Mutating a nanobody against archaeal Pcc1

The target was Pcc1, a small archaeal protein annotated as a transcription factor. Its binding site ran along a beta strand near the N-terminus, taking in the loop that follows and the face of a neighbouring helix.

Target sequence: MAQVTISIEFSTEPDKASSLLNSLKPETDSIKSKRSKASIEKRGGEVSVKLEADDITAARAAANTVIRLLNVSMATMEVLENV

Starting nanobody (VHH) sequence: QVQLVESGGGLVQAGDSLRLSCAASGRALNAKAMAWFRQAPGKEREFVAAIALRSGRTYYADSVRGRFTISKDNAKNTVNLRMNSLKSEDTAIYYCAAGNFLVRIGNHYGLADAYWGQGTQVTVSS

In silico complex, binder last:
Amino acid sequence: MAQVTISIEFSTEPDKASSLLNSLKPETDSIKSKRSKASIEKRGGEVSVKLEADDITAARAAANTVIRLLNVSMATMEVLENV
Amino acid sequence: QVQLVESGGGLVQAGDSLRLSCAASGRALNAKAMAWFRQAPGKEREFVAAIALRSGRTYYADSVRGRFTISKDNAKNTVNLRMNSLKSEDTAIYYCAAGNFLVRIGNHYGLADAYWGQGTQVTVSS
């Protein structure tokens, strides 16, 4: 039973949103544990990650992981566009 | 390095309007969202409003919804906060922030890995 829900939202170009969702969906699906789970969705360029966790500590840990993955993925796409 | 500069604060009377501006430069120009937070004396910093820079989607704290309007000016790389119907409870230092990810927990919003401005004082006398 989830007791804490966190949403992480951002907006980017639709093709970048699709690339992010495809690259991150396996990672967000792997966050599933006894204490937390995550899902990622997009609508055009709007990306939303929803985290559900048993408590605030588990929720914050999952959110930090997702934010780190998002930052790395966005930085990686930016570098590849300039090659 | 200072990459966000707030302006427009001041002393006003209850019921007045005020417009804050935040100019972005440097790495803050790469942000996907910009936001305003405020901190009253003796209180924790709280979320006021945010805007997703590409889509223009806006977010507001319940305490300011309908009175405050966040908007962007792409030509000047600025984000504005128009504050109408000001109350003494709105007295605070207002901080501009820029980052990529808006995080919501219940009624609380945060902006992950944000750059922060120095703040501008808004004082509303009754």

Residues are numbered sequentially along each chain, without an antibody numbering scheme. All structures and changes in binding described here were computed, and none was measured.

In the starting model, the binder's CDR3 lay alongside the target strand, with backbone hydrogen bonds from L102 to target E9 and from R104 to target S7. The binder's F101 sat between strand and helix, CDR2 reached the target loop and E46, and K32 of CDR1 rested on target M74. Each design was made from, and compared with, the best sequence so far, called the parent sequence.

The first design, F101Y+L102F, was predicted to make the binder far less sticky toward the target. In CDR3, F101 had packed against target I8, F10, I67, L70, N71 and M74, a mostly hydrophobic patch, while L102 paired with E9. The mutations added a hydroxyl to one residue and a ring to the next. No reliable bound structure emerged, so neither could be singled out, and the parent sequence was kept.

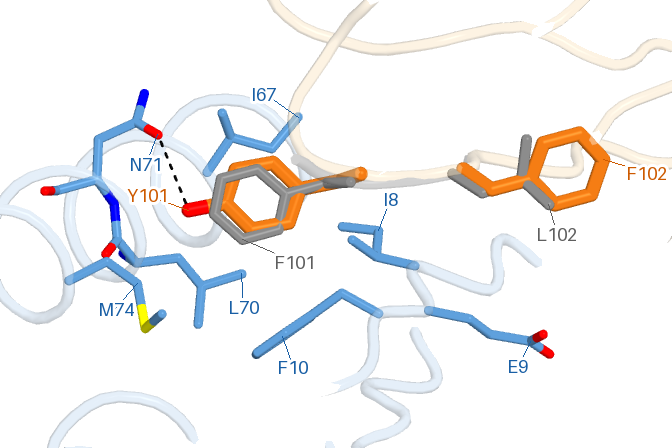
F101Y+L102F near target I8, E9, F10 and N71, with old side chains in gray, new ones in orange and target residues in blue. Throughout, dashed lines are the polar contacts of just the one model drawn; the text follows the consensus of the predictions, so the two can differ.

For R54G+R57L, predicted affinity fell. In CDR2, R54 had lain against target T12 and E13, and R57 had formed a salt bridge with target E9. Glycine has no side chain to pack and leucine no charge to pair, so either loss could have mattered on this acidic surface. The variant could not be placed with confidence and was dropped.

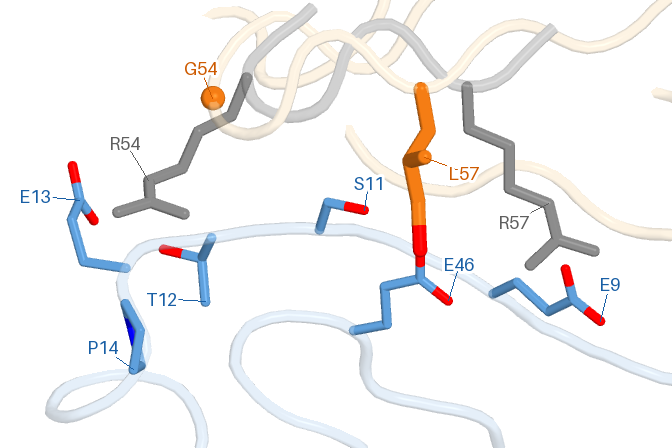
R54G+R57L near target E9, T12, E13 and E46.

With F101A+L102D, the binder was expected to bind less tightly. Alanine removed the ring that had filled the patch between the target's strand and helix, and aspartate brought a negative charge close to target E9. Both were plausible costs, but the model settled on no dependable arrangement in which to check them. The parent sequence stayed.

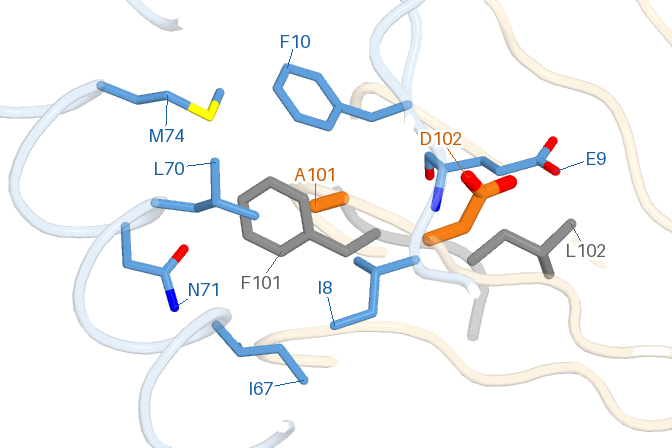
F101A+L102D, laid onto the earlier design's pose, near target I8, E9, F10 and I67.

F101M+I105Y left the binder much less sticky in the prediction. Methionine is hydrophobic, but it lacks the flat, rigid face that F101 had presented to the target. Further along CDR3, tyrosine may have been too bulky where I105 had packed on target I6. The binding geometry was again uncertain, and neither mutation was kept.

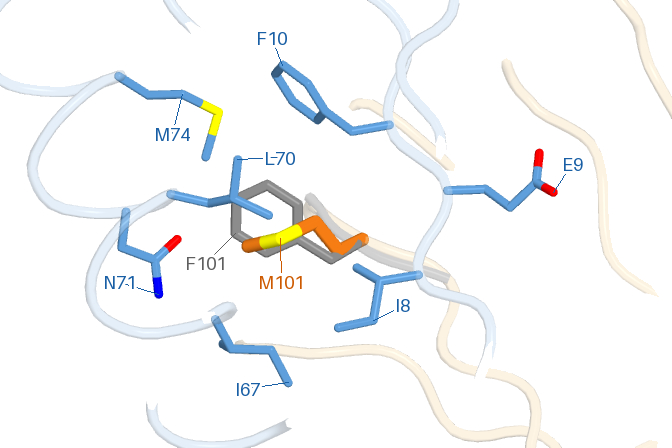
F101M near target I8, F10, I67 and L70.

Computed affinity for L102Y+D113Y dropped sharply. The binder's D113 had hydrogen-bonded to N71 on the target helix, and L102 had bonded to E9 through its backbone. Tyrosine can make that same backbone bond, so any harm at position 102 presumably came from the side chain's fit or its effect on the shape of CDR3. No trustworthy complex was obtained, and the design was discarded.

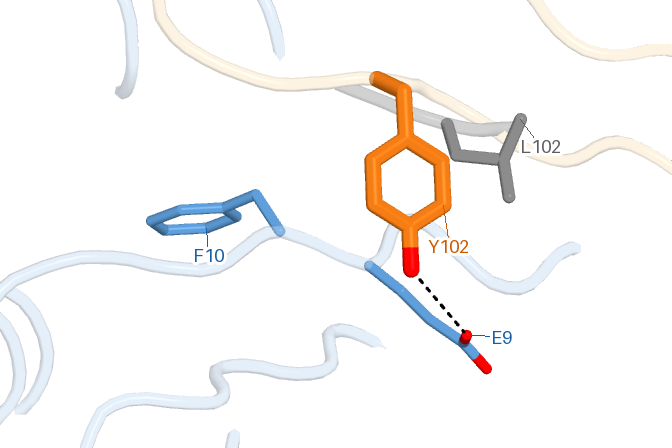
L102Y near target E9 and F10.

With R54Y+G106N, tighter binding was expected. Where R54 had covered target T12 and E13, the tyrosine spread across S11 to P14, its broad ring apparently suiting this loop. In CDR3, G106 had only grazed target T5, whereas N106 hydrogen-bonded to its backbone and side chain, extending the strand pairing. The binder's S55 also gained a backbone hydrogen bond to target S11, while A112 left target I67. Either mutation could have supplied the gain, and both entered the parent sequence.

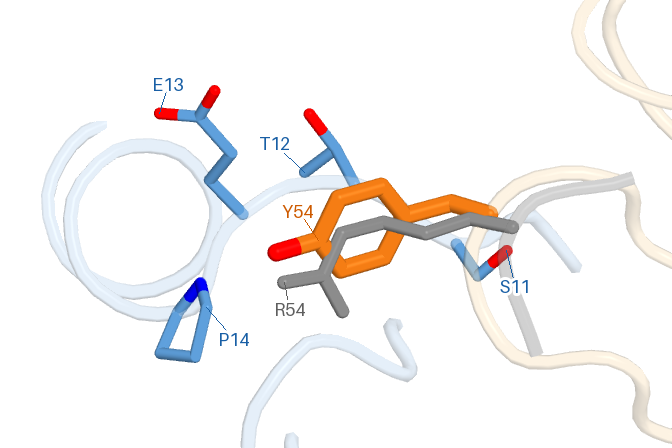
R54Y near target S11, T12, E13 and P14.

V103I+R104K+I105V made the binder neither more nor less sticky, as far as the prediction could tell. In CDR3, I103 still packed on target I8, K104 kept the backbone bond to S7, and V105 still packed on I6. These conservative swaps preserved the alternation of packing and backbone bonding along the strand. With no clear gain, they were not adopted.

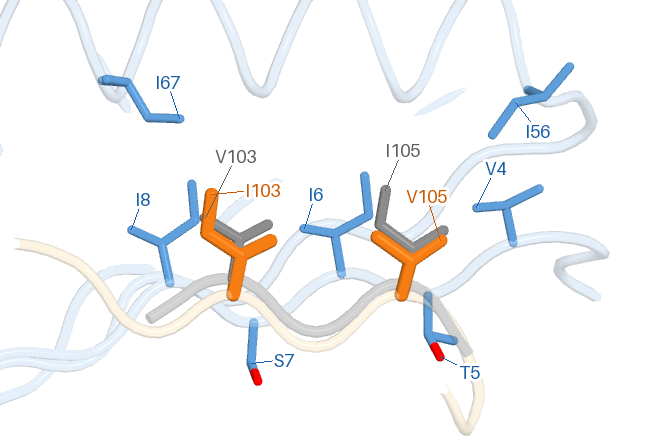
V103I+I105V near target I6, S7 and I8.

Predicted affinity for Y54S+L102N was badly compromised. Serine was too small to replace the binder's tyrosine across the target loop, and asparagine put a polar side chain at the position that paired with target E9. The variant had no convincing bound structure, so the damage could not be apportioned. The parent sequence was retained.

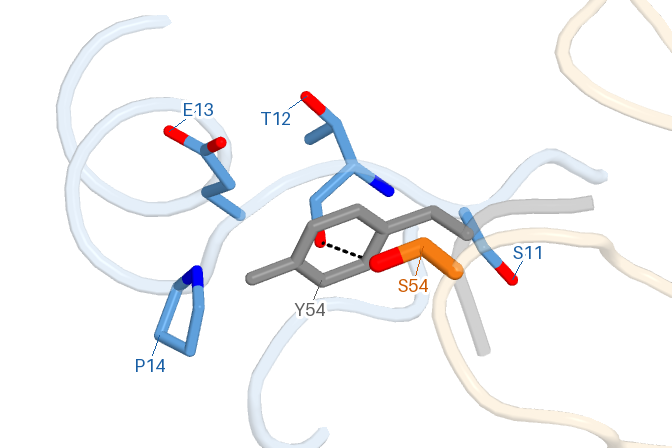
Y54S near target S11, T12, E13 and P14.

With Y54T+S55Q, the binder was expected to hold less tightly. T54 packed on target S11 and T12 and bonded to the S11 backbone, but no longer covered E13 and P14. Q55 bonded to the T12 backbone, giving up the serine's bonds to target S11 and E46. The binder's K32 gained packing on target F10, but R57 lost its salt bridge with E9. The new contacts apparently did not repay the old, and the design was set aside.

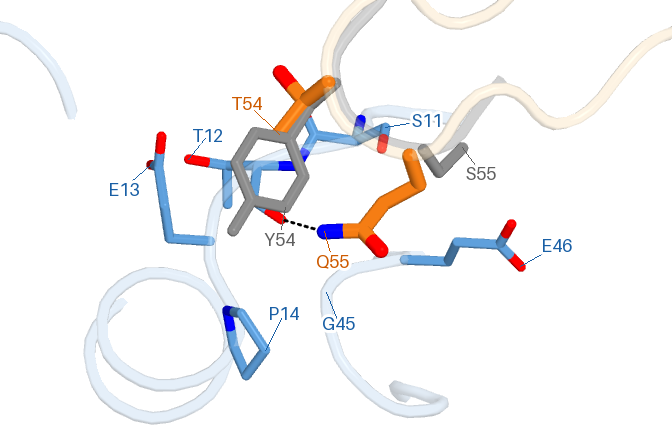
Y54T+S55Q near target S11, T12, E13, P14 and E46.

K32Q+N106H reduced the binder's predicted stickiness. In CDR1, K32 had packed on target M74, which the shorter, neutral glutamine only brushed. In CDR3, histidine made no lasting contact where N106 had bonded to target T5. The binder's A112 and D113 regained their contacts with target I67 and N71, but this seemed insufficient compensation. Neither mutation was carried forward.

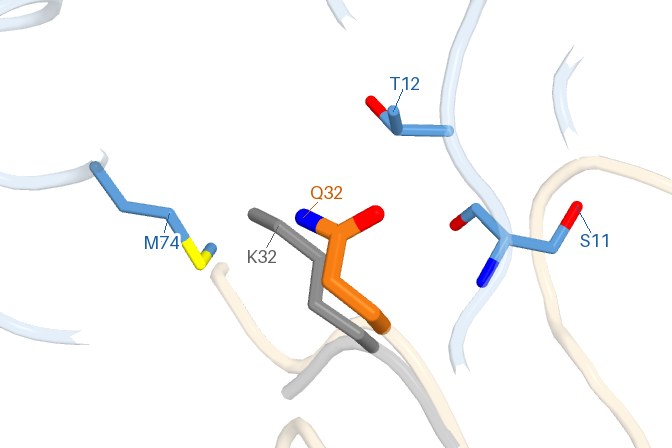
K32Q near target S11, T12 and M74.

For S55T+F101Y, computed affinity was essentially unaltered. T55 packed on target S11 and E46 without the serine's hydrogen bonds. Y101 kept most of the phenylalanine's packing, lost M74 and gained hydrogen bonds to target N71. Tyrosine could therefore be accommodated here, which cast suspicion on L102F in the first design, although the parent sequence had changed since then. This pair was not adopted.

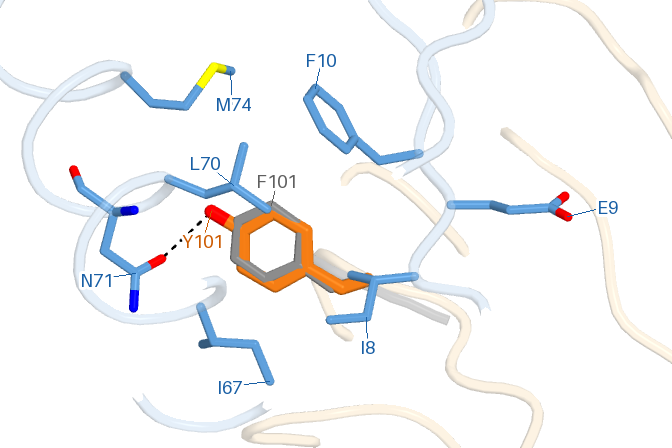
F101Y near target I8, F10, I67, N71 and M74.

With K32N+R104Y, weaker binding was expected. Like glutamine before it, the binder's N32 only skimmed target M74. Y104 kept the backbone bond to target S7, but N106 lost its bonds to the T5 backbone and S55 its bond to S11, while D113 bonded to N71. Poor reach at position 32 and a loosened end of the strand pairing were both possible causes. The parent sequence stood.

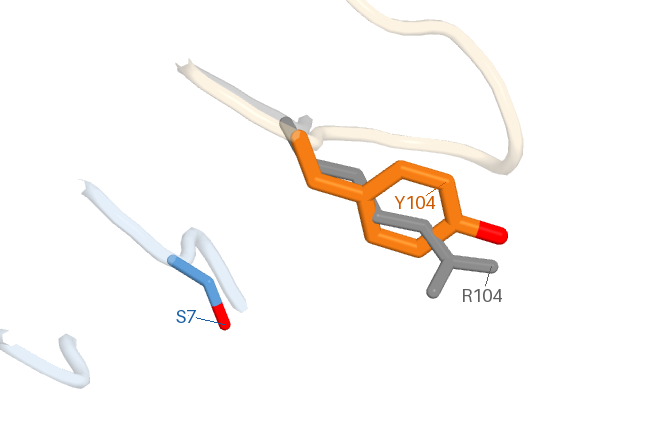
R104Y near target S7.

A52G+D113L was predicted to leave the binder less sticky. Neither position had much contact before or after, with 52 in CDR2 near target S11 and 113 in CDR3 near N71. Elsewhere, the binder's Y54 and S55 gained bonds to S11, Y54 slipped off P14, and Y59 switched its hydrogen bond from target E9 to E46. These mixed shifts did not clearly explain the decline, and the design was dropped.

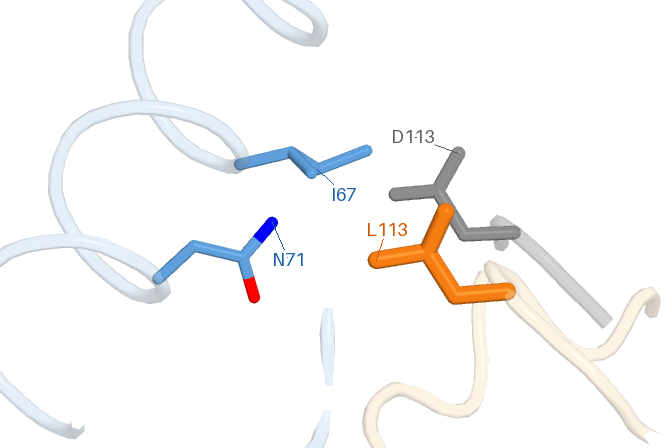
D113L near target I67 and N71.

Predicted affinity for A52L+V103I+R104K improved. The binder's L52 packed on target F10 and S11, filling space that alanine had hardly reached. I103 touched the target only lightly and K104 kept its backbone bond to S7, while Y54 and D113 gained hydrogen bonds to target S11 and N71. Because V103I and R104K had appeared in an earlier neutral design, leucine was a plausible contributor, though it was never tested alone. All three joined the parent sequence.

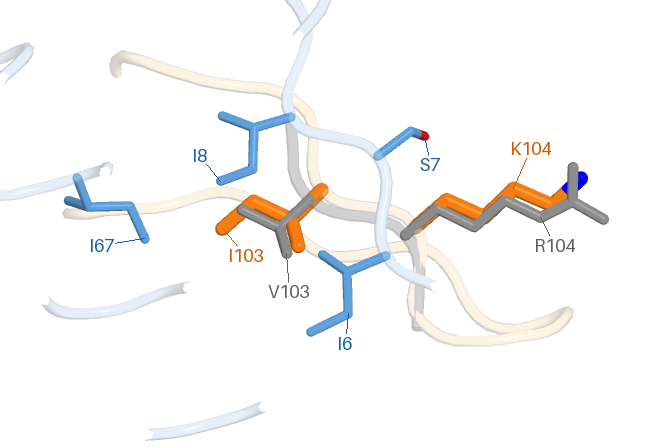
V103I+R104K near target I6, S7, I8 and I67.

With Y54W+I105L, the binder was expected to bind about as tightly as before. Tryptophan covered the same target loop as tyrosine and added a hydrogen bond to the T12 backbone. L105 kept the packing on target I6 and also reached I56. The extra contacts brought no evident benefit, so the parent sequence remained.

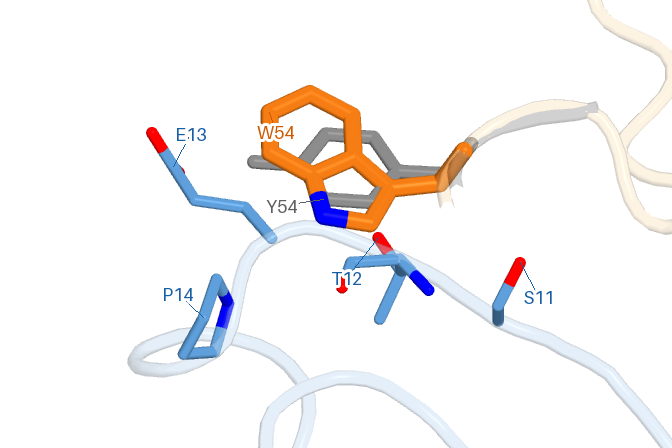
Y54W near target S11, T12, E13 and P14.

K32R+I105V made the binder stickier in the prediction. In this parent sequence, K32 had packed on target M74 and formed a salt bridge with E78. Arginine gave up that bridge but lay against both F10 and M74, perhaps helped by its length and flat end group. V105 still packed on target I6. The binder's S55 gained a hydrogen bond to S11, while R57 lost its salt bridge with E9 and F101 its contact with M74. Both mutations were kept, with their separate effects unresolved.

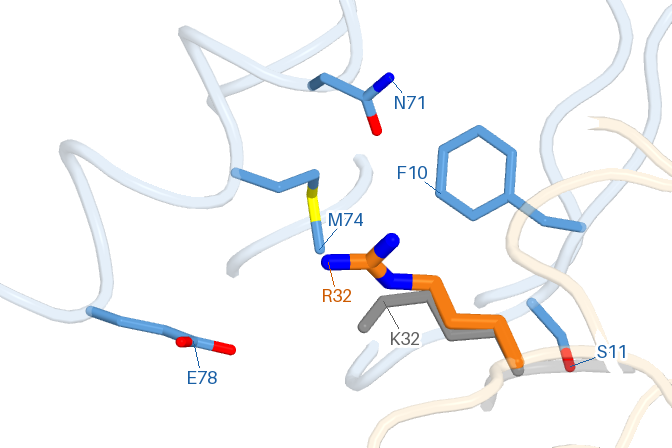
K32R near target F10, M74 and E78.

This last design was the best overall. It carried K32R+A52L+R54Y+V103I+R104K+I105V+G106N, had a confidently modelled interface and was predicted to bind far better than the starting nanobody.

Final sequence: QVQLVESGGGLVQAGDSLRLSCAASGRALNARAMAWFRQAPGKEREFVAAILLYSGRTYYADSVRGRFTISKDNAKNTVNLRMNSLKSEDTAIYYCAAGNFLIKVNNHYGLADAYWGQGTQVTVSS

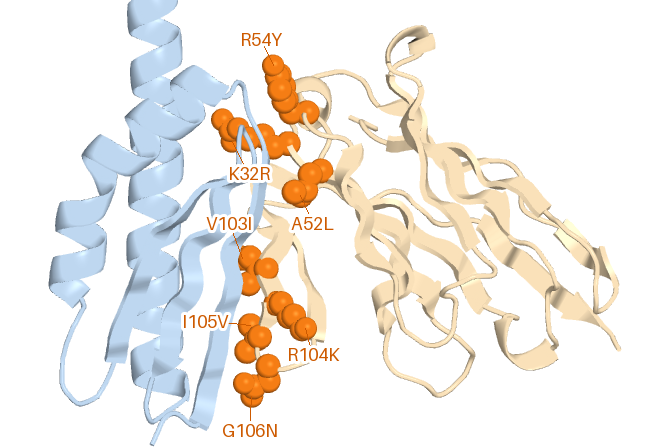
The final complex, with the target in pale blue, the binder in pale orange and side chains that differ from the start as orange spheres.

Taken together, the predictions favored a CDR3 that paired with the target strand, using the backbones of binder positions 102, 104 and 106 against target E9, S7 and T5. Asparagine suited 106, arginine or lysine suited 104, and aliphatic residues suited 103 and 105. Position 101 favored phenylalanine, or tolerated tyrosine, in the patch around target I8, F10, I67 and L70, with the binder's N100 and D113 bonding to N71 nearby.

Outside CDR3, the models favored a long, basic side chain at binder position 32 against target F10 and M74, leucine at 52, and a large aromatic at 54 across the S11 to P14 loop. The binder's S55, R57 and Y59 supplied polar partners for target S11, E46 and E9. The predictions argued against replacing L102, removing the ring at 101, shrinking 52 or 54, putting short amides at 32 or giving up D113. Each of those changes came with a second mutation, so these cautions remained inferences.